Designing a nanobody against ferritin heavy chain

The target is ferritin heavy chain: MQFLNQKTKDYLGKLFLHEMRNAYIYSYVSSYLATIGLEHFAEFFKLRSHEEFKHSEWVREFCEEKNILLDFGSPIEGFDYDLSLQPISAFTQLAYDVEMETNKLWDLFFKMVYEEGNSPLLITLAIKFQDEQNEETKWATDLMDYAENLGDDKSQWQRFDTSFDPHKYDA

The starting nanobody, numbered sequentially along its chain like the target, is: DVQLVESGGGVVQPGGSLRLSCVASGYTFSINVMGWYRQAPGKEREKVAHIRSPEYISYADSAKGRFTISRDESKNTVYLQMNSLRPEDTAAYYCRAWSTLYRLDYWGQGTLVTVSS

Every structure and binding effect described here is a computational prediction, not a measurement.

Due to Y102E, the predicted interaction is severely undermined. In the starting design, the binder's Y102 in CDR3 rests against target residues R21, E77 and E101, whereas the mutant has no reliable bound pose. Glutamate gives up the ring and brings a negative charge toward two target glutamates, a likely source of repulsion.

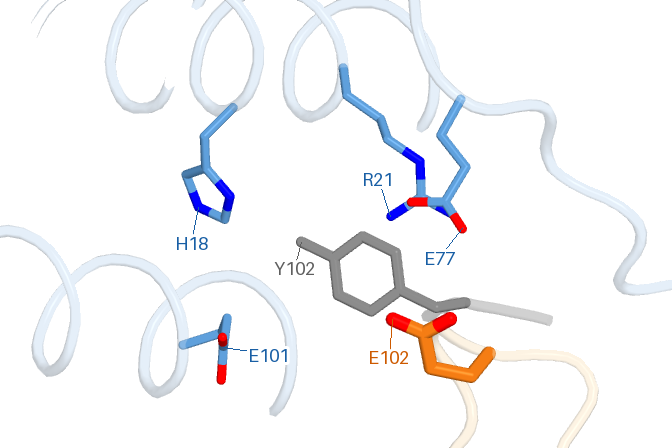
Y102E with target H18, R21, E77 and E101, showing the old side chain in gray, the new in orange and the target in blue. Each close-up shows one of several predicted models, with close polar atoms joined by dashes; the text counts only contacts that most of the models share.

Modelling of R52T against the target places it far below the starting design. The binder's R52 in CDR2 lies against and hydrogen-bonds to target Q93 and forms a salt bridge with target D97. The mutant cannot be placed with confidence, probably because threonine has neither the reach nor the charge to serve D97.

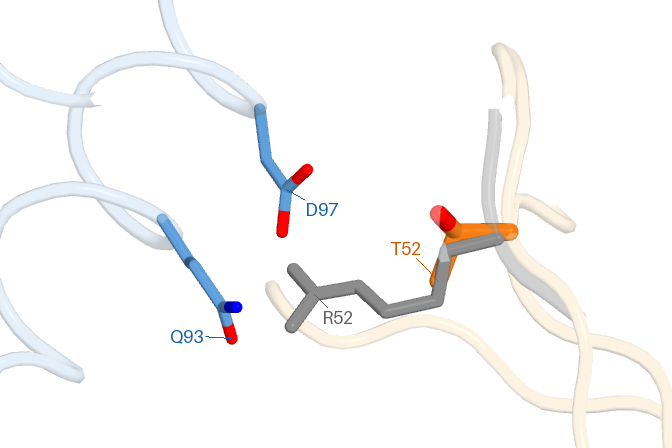
R52T overlaid on the earlier pose, with target Q93 and D97.

The mutant combining N32D, T100P and Y102F shows greatly reduced predicted binding. The binder's N32 in CDR1 and T100 in CDR3 both originally hydrogen-bond to target D97. Aspartate could repel that residue, proline lacks threonine's hydroxyl, and phenylalanine keeps only the ring of Y102. No dependable pose emerges, and the three effects cannot be separated.

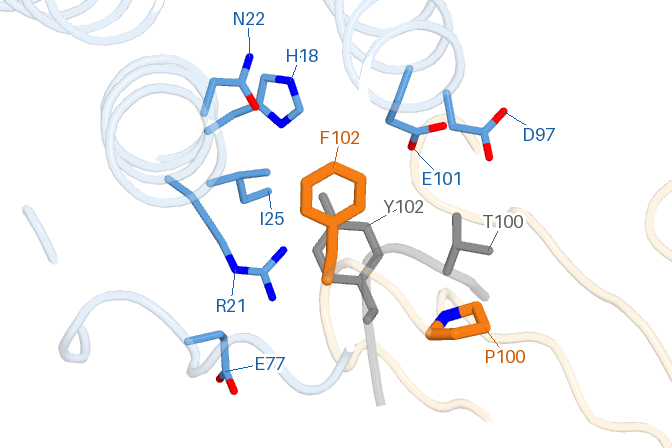
Y102F and T100P with target residues including R21, E77, D97 and E101.

With N32D, S53G and Y102V together, predicted binding worsens sharply, leaving the pose uncertain. The binder's S53 in CDR2 only grazes target Y96 and D97, so glycine removes little direct contact, though it may loosen the loop. The acid at 32 and the much smaller side chain at 102 are also plausible causes.

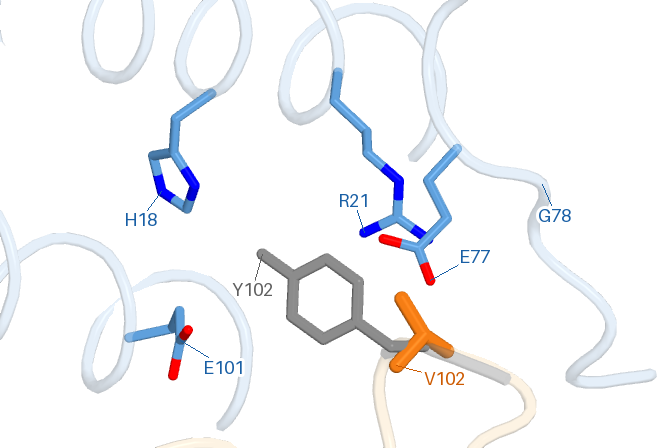
Y102V overlaid on the earlier pose, with target residues including R21, E77 and E101.

The thing to know about T100F, L101M and Y102D is that together they greatly weaken the predicted interaction. The binder's L101 originally nestles against target D97, V98 and E101, while its backbone hydrogen-bonds to target R21. The mutant reshapes this CDR3 residue, removes the hydroxyl at 100 and puts an acid at 102. It has no trustworthy pose, and no single mutation can be blamed.

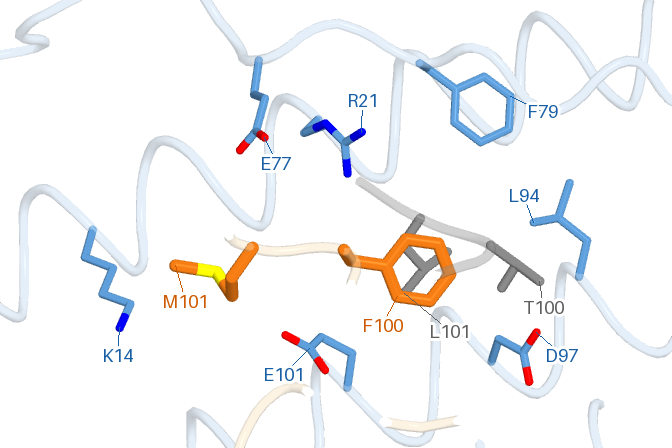
L101M and T100F overlaid on the earlier pose, with target residues including R21, F79, D97 and E101.

Due to T100R, the modelled interaction is badly undermined. The binder's T100 touches target Y81 while hydrogen-bonding to target D97. Arginine might seem a good partner for that aspartate, but no convincing complex results, which suggests that the site needs a compact side chain.

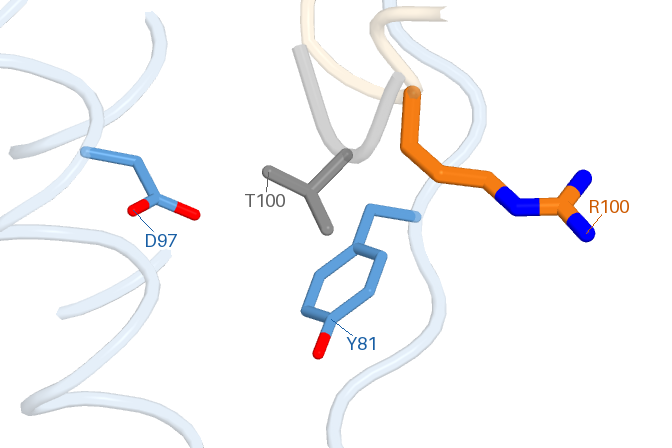
T100R with target Y81 and D97.

The prediction for L101V places it far below the starting design, with no settled pose. Valine is shorter than leucine and branches next to the backbone, which might disturb the loop's fit against target D97, V98 and E101. The contacts do not establish the cause.

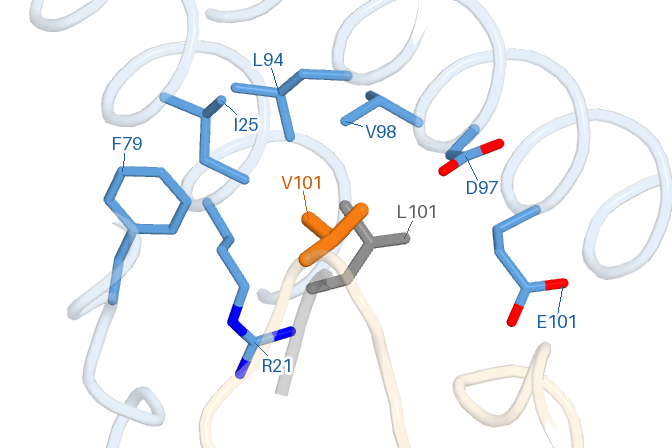
L101V with target residues including R21, D97, V98 and E101.

The mutant carrying Y56K, L101Q and Y102R shows much poorer predicted binding. Lysine replaces the CDR2 ring that lies on target M144, glutamine puts a polar group near target V98, and arginine adds positive charge where the binder faces target E77 and E101. The pose is unresolved, so any helpful mutation could be masked by the others.

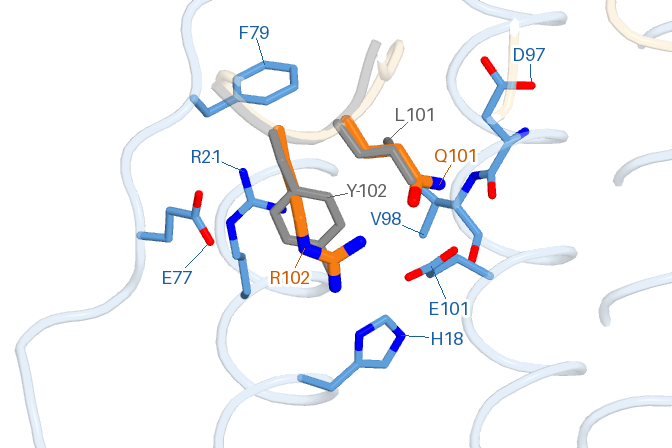
L101Q and Y102R overlaid on the earlier pose, with target residues including R21, E77, V98 and E101.

When F29Y, S30L and P54S are combined, predicted binding worsens greatly. In CDR1, F29 originally leans on target K104, L105 and L108, and S30 hydrogen-bonds to target E101; in CDR2, P54 meets target Y96. The mutations add a hydroxyl near the leucines, remove one near the glutamate and relax a rigid proline. Without a reliable pose, their individual roles remain unknown.

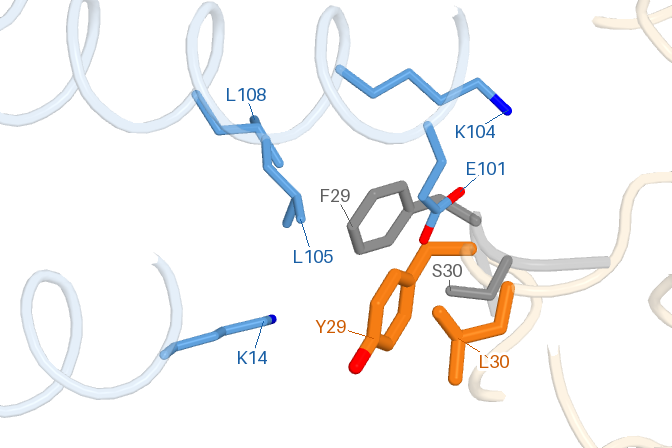
F29Y and S30L overlaid on the earlier pose, with target residues including E101, K104, L105 and L108.

The thing to know about L101Y is that it strongly weakens the predicted interaction. The binder's leucine fits against target D97, V98 and E101, and the bulkier tyrosine may be hard to accommodate there, although the model gives no firm pose to confirm this.

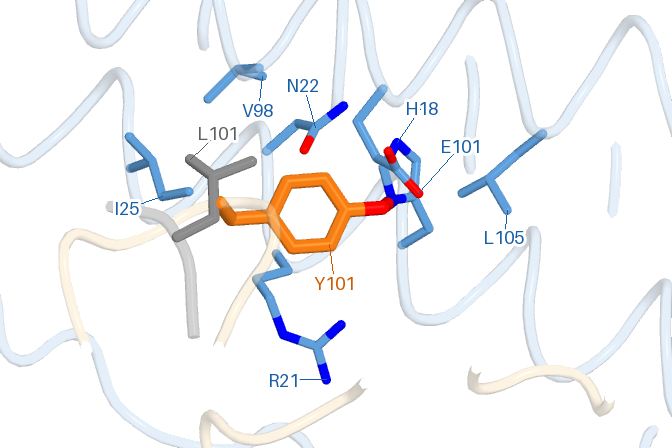
L101Y with target residues including R21, I25, V98 and E101.

Due to Y56L, the computed interaction is heavily undermined and the pose becomes uncertain. Leucine could in principle also contact target M144, so hydrophobicity alone seems insufficient; the tyrosine's flat ring or its hydroxyl may matter. The starting design remains the best design so far.

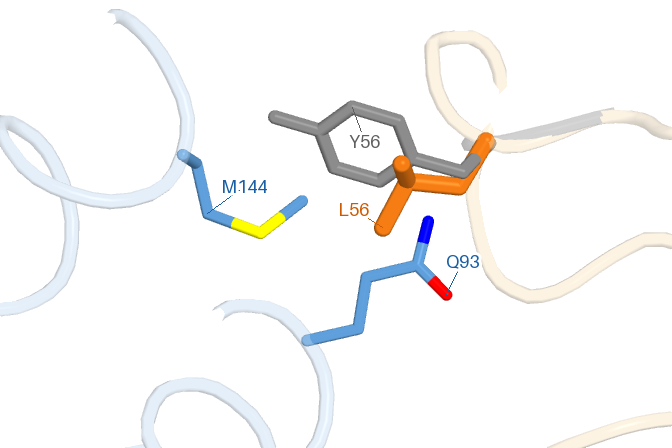
Y56L overlaid on the earlier pose, with target Q93 and M144.

Modelling of S30Y, E55R and Y102R together places this mutant far above the starting design. The binder's Y30 trades serine's hydrogen bond to target E101 for packing against it, and hydrogen-bonds to target K14. Where the binder's E55 had no steady contact, R55 in CDR2 forms salt bridges with target D145 and E148. The binder's R102 forms salt bridges with target E77 and E101 and a hydrogen bond to target H18, despite lying near the like-charged R21.

Elsewhere, the backbone of the binder's R103 gains a hydrogen bond to target E77, while N32 loses its bond to target D97 and P54 its contact with target Y96. Matching arginines to acidic patches plausibly helps, but no mutation earns the credit alone, and Y102R also appeared in an earlier mutant that fared poorly. All three are carried forward in the best design so far.

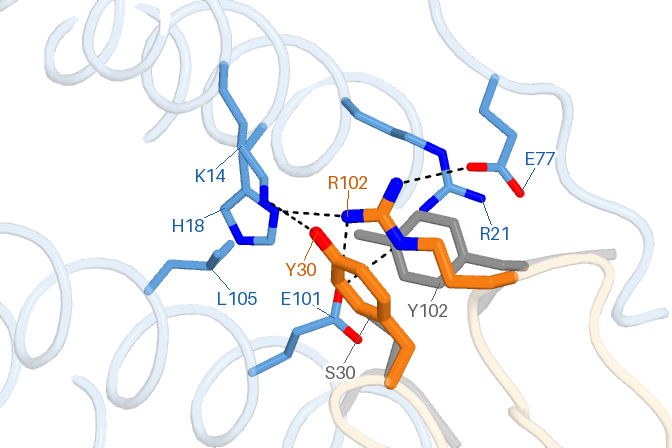
Y102R and S30Y with target residues including K14, H18, R21, E77 and E101.

The L101G mutant of this design shows essentially unchanged predicted binding. Glycine loses leucine's contacts and only brushes target R21, F79, Y81 and L94. The binder's N32 gains contacts with target D97 and K104, and its R52 with target Y96, while links to target K14, H18 and E148 disappear. These shifts may offset one another, so the leucine seems dispensable in this background. The mutation is not kept.

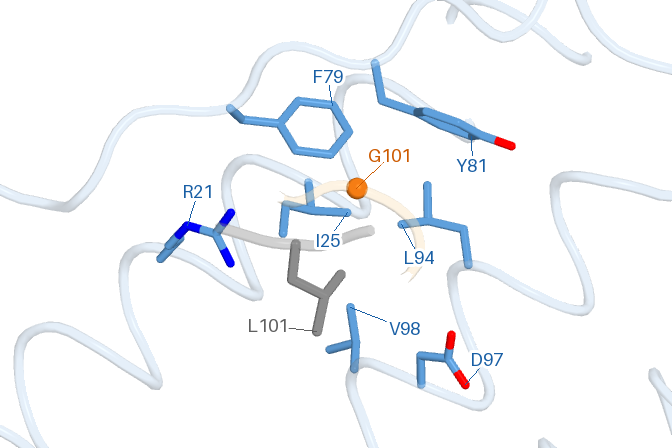
L101G with target residues including R21, F79, Y81 and L94.

With Y30K, predicted binding worsens markedly relative to the best design so far, and no credible pose is found. Lysine removes the ring that lies on target E101 and the hydroxyl available to target K14. It could pair with E101, but repulsion from K14 and lost packing may outweigh that.

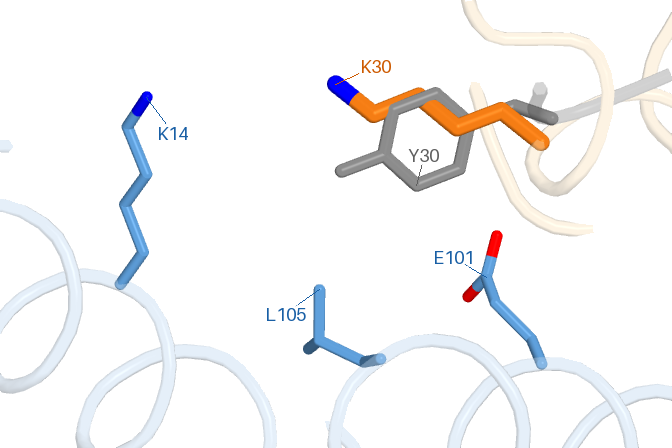
Y30K with target K14, E101 and L105.

The thing to know about R102L is that it drastically weakens the predicted interaction, leaving the binder without a well-defined placement. Leucine can form neither the salt bridges to target E77 and E101 nor the hydrogen bond to target H18. This supports the inference that arginine's charged, hydrogen-bonding tip matters here.

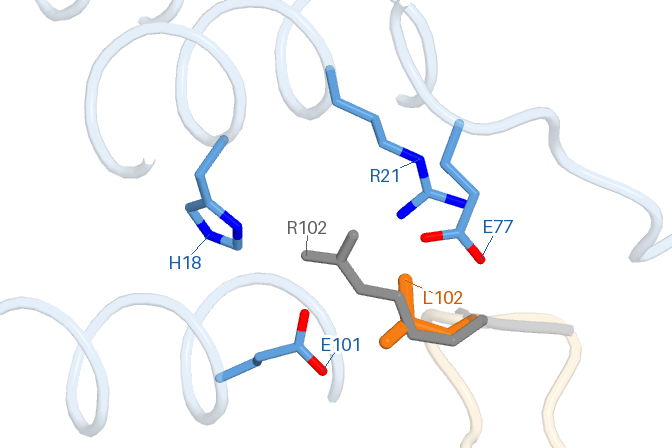
R102L overlaid on the earlier pose, with target H18, R21, E77 and E101.

Due to I57T, the predicted interaction is reinforced. Neither isoleucine nor threonine at this CDR2 position makes steady contact with the target. Nearby, however, the binder's R52 now lies against target Y96, and its Y56 hydrogen-bonds to target D145. The effect is presumably indirect, perhaps a small adjustment of the loop. This mutant becomes the best design so far.

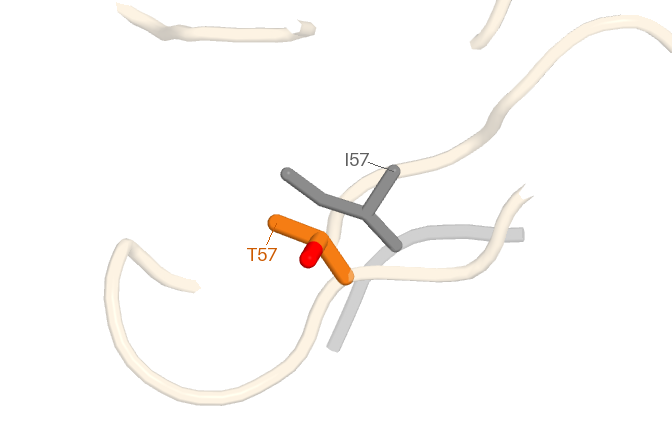
I57T, with no target residue close enough to be drawn.

Modelling of L101Y in this new background places it below the best design so far. The tyrosine contacts target R21, I25, L94, D97 and V98 and hydrogen-bonds to target E101. The binder's Y56 also gains a bond to the backbone of target T141, and its T100 packs against target D97. Yet leucine's backbone bond to target R21 is gone, as are the bonds from the binder's Y30 to target K14 and from its R102 to target H18. The larger ring appears to fit at its neighbors' expense, and it is not kept.

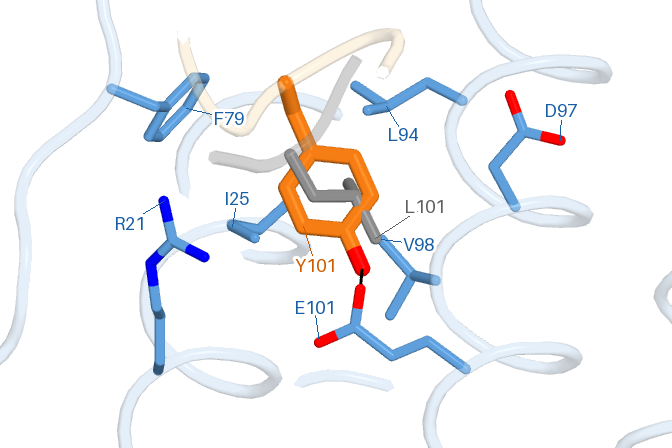
L101Y with target residues including R21, I25, L94, V98 and E101.

The best design overall carries S30Y, E55R, I57T and Y102R. It has a confidently modelled interface and is predicted to bind far better than the start: DVQLVESGGGVVQPGGSLRLSCVASGYTFYINVMGWYRQAPGKEREKVAHIRSPRYTSYADSAKGRFTISRDESKNTVYLQMNSLRPEDTAAYYCRAWSTLRRLDYWGQGTLVTVSS

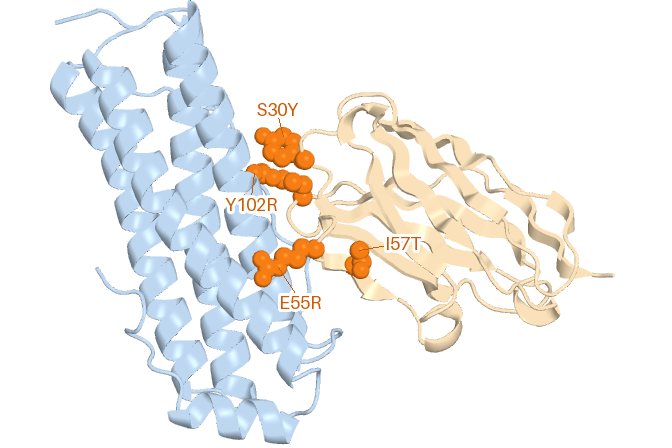
The final complex, with the target in pale blue, the binder in pale orange and the side chains that differ from the start as orange spheres.

For this target, the predictions favor arginines aimed at its acidic residues: binder R52 at D97, R55 at D145, R102 at E77 and E101, and the unchanged R103 at D80. Aromatic side chains supply packing, with binder F29 against target K104, L105 and L108, Y30 against E101 and bonded to K14, and Y56 against Y96 and M144 and bonded to D145. The evidence from single mutations is strongest for R52, R102, Y30 and Y56.

The predictions also favor compact, polar threonine at binder position 100, bonded to target D97, and threonine at 57, away from direct contact. Leucine suits position 101, where glycine is tolerated in the one background tested but valine and tyrosine fare worse. They disfavor glutamate or leucine at 102, threonine at 52 and leucine at 56. Positive charge seems to help only where it fits, since lysine at 30 and arginine at 100 both sharply reduce predicted binding.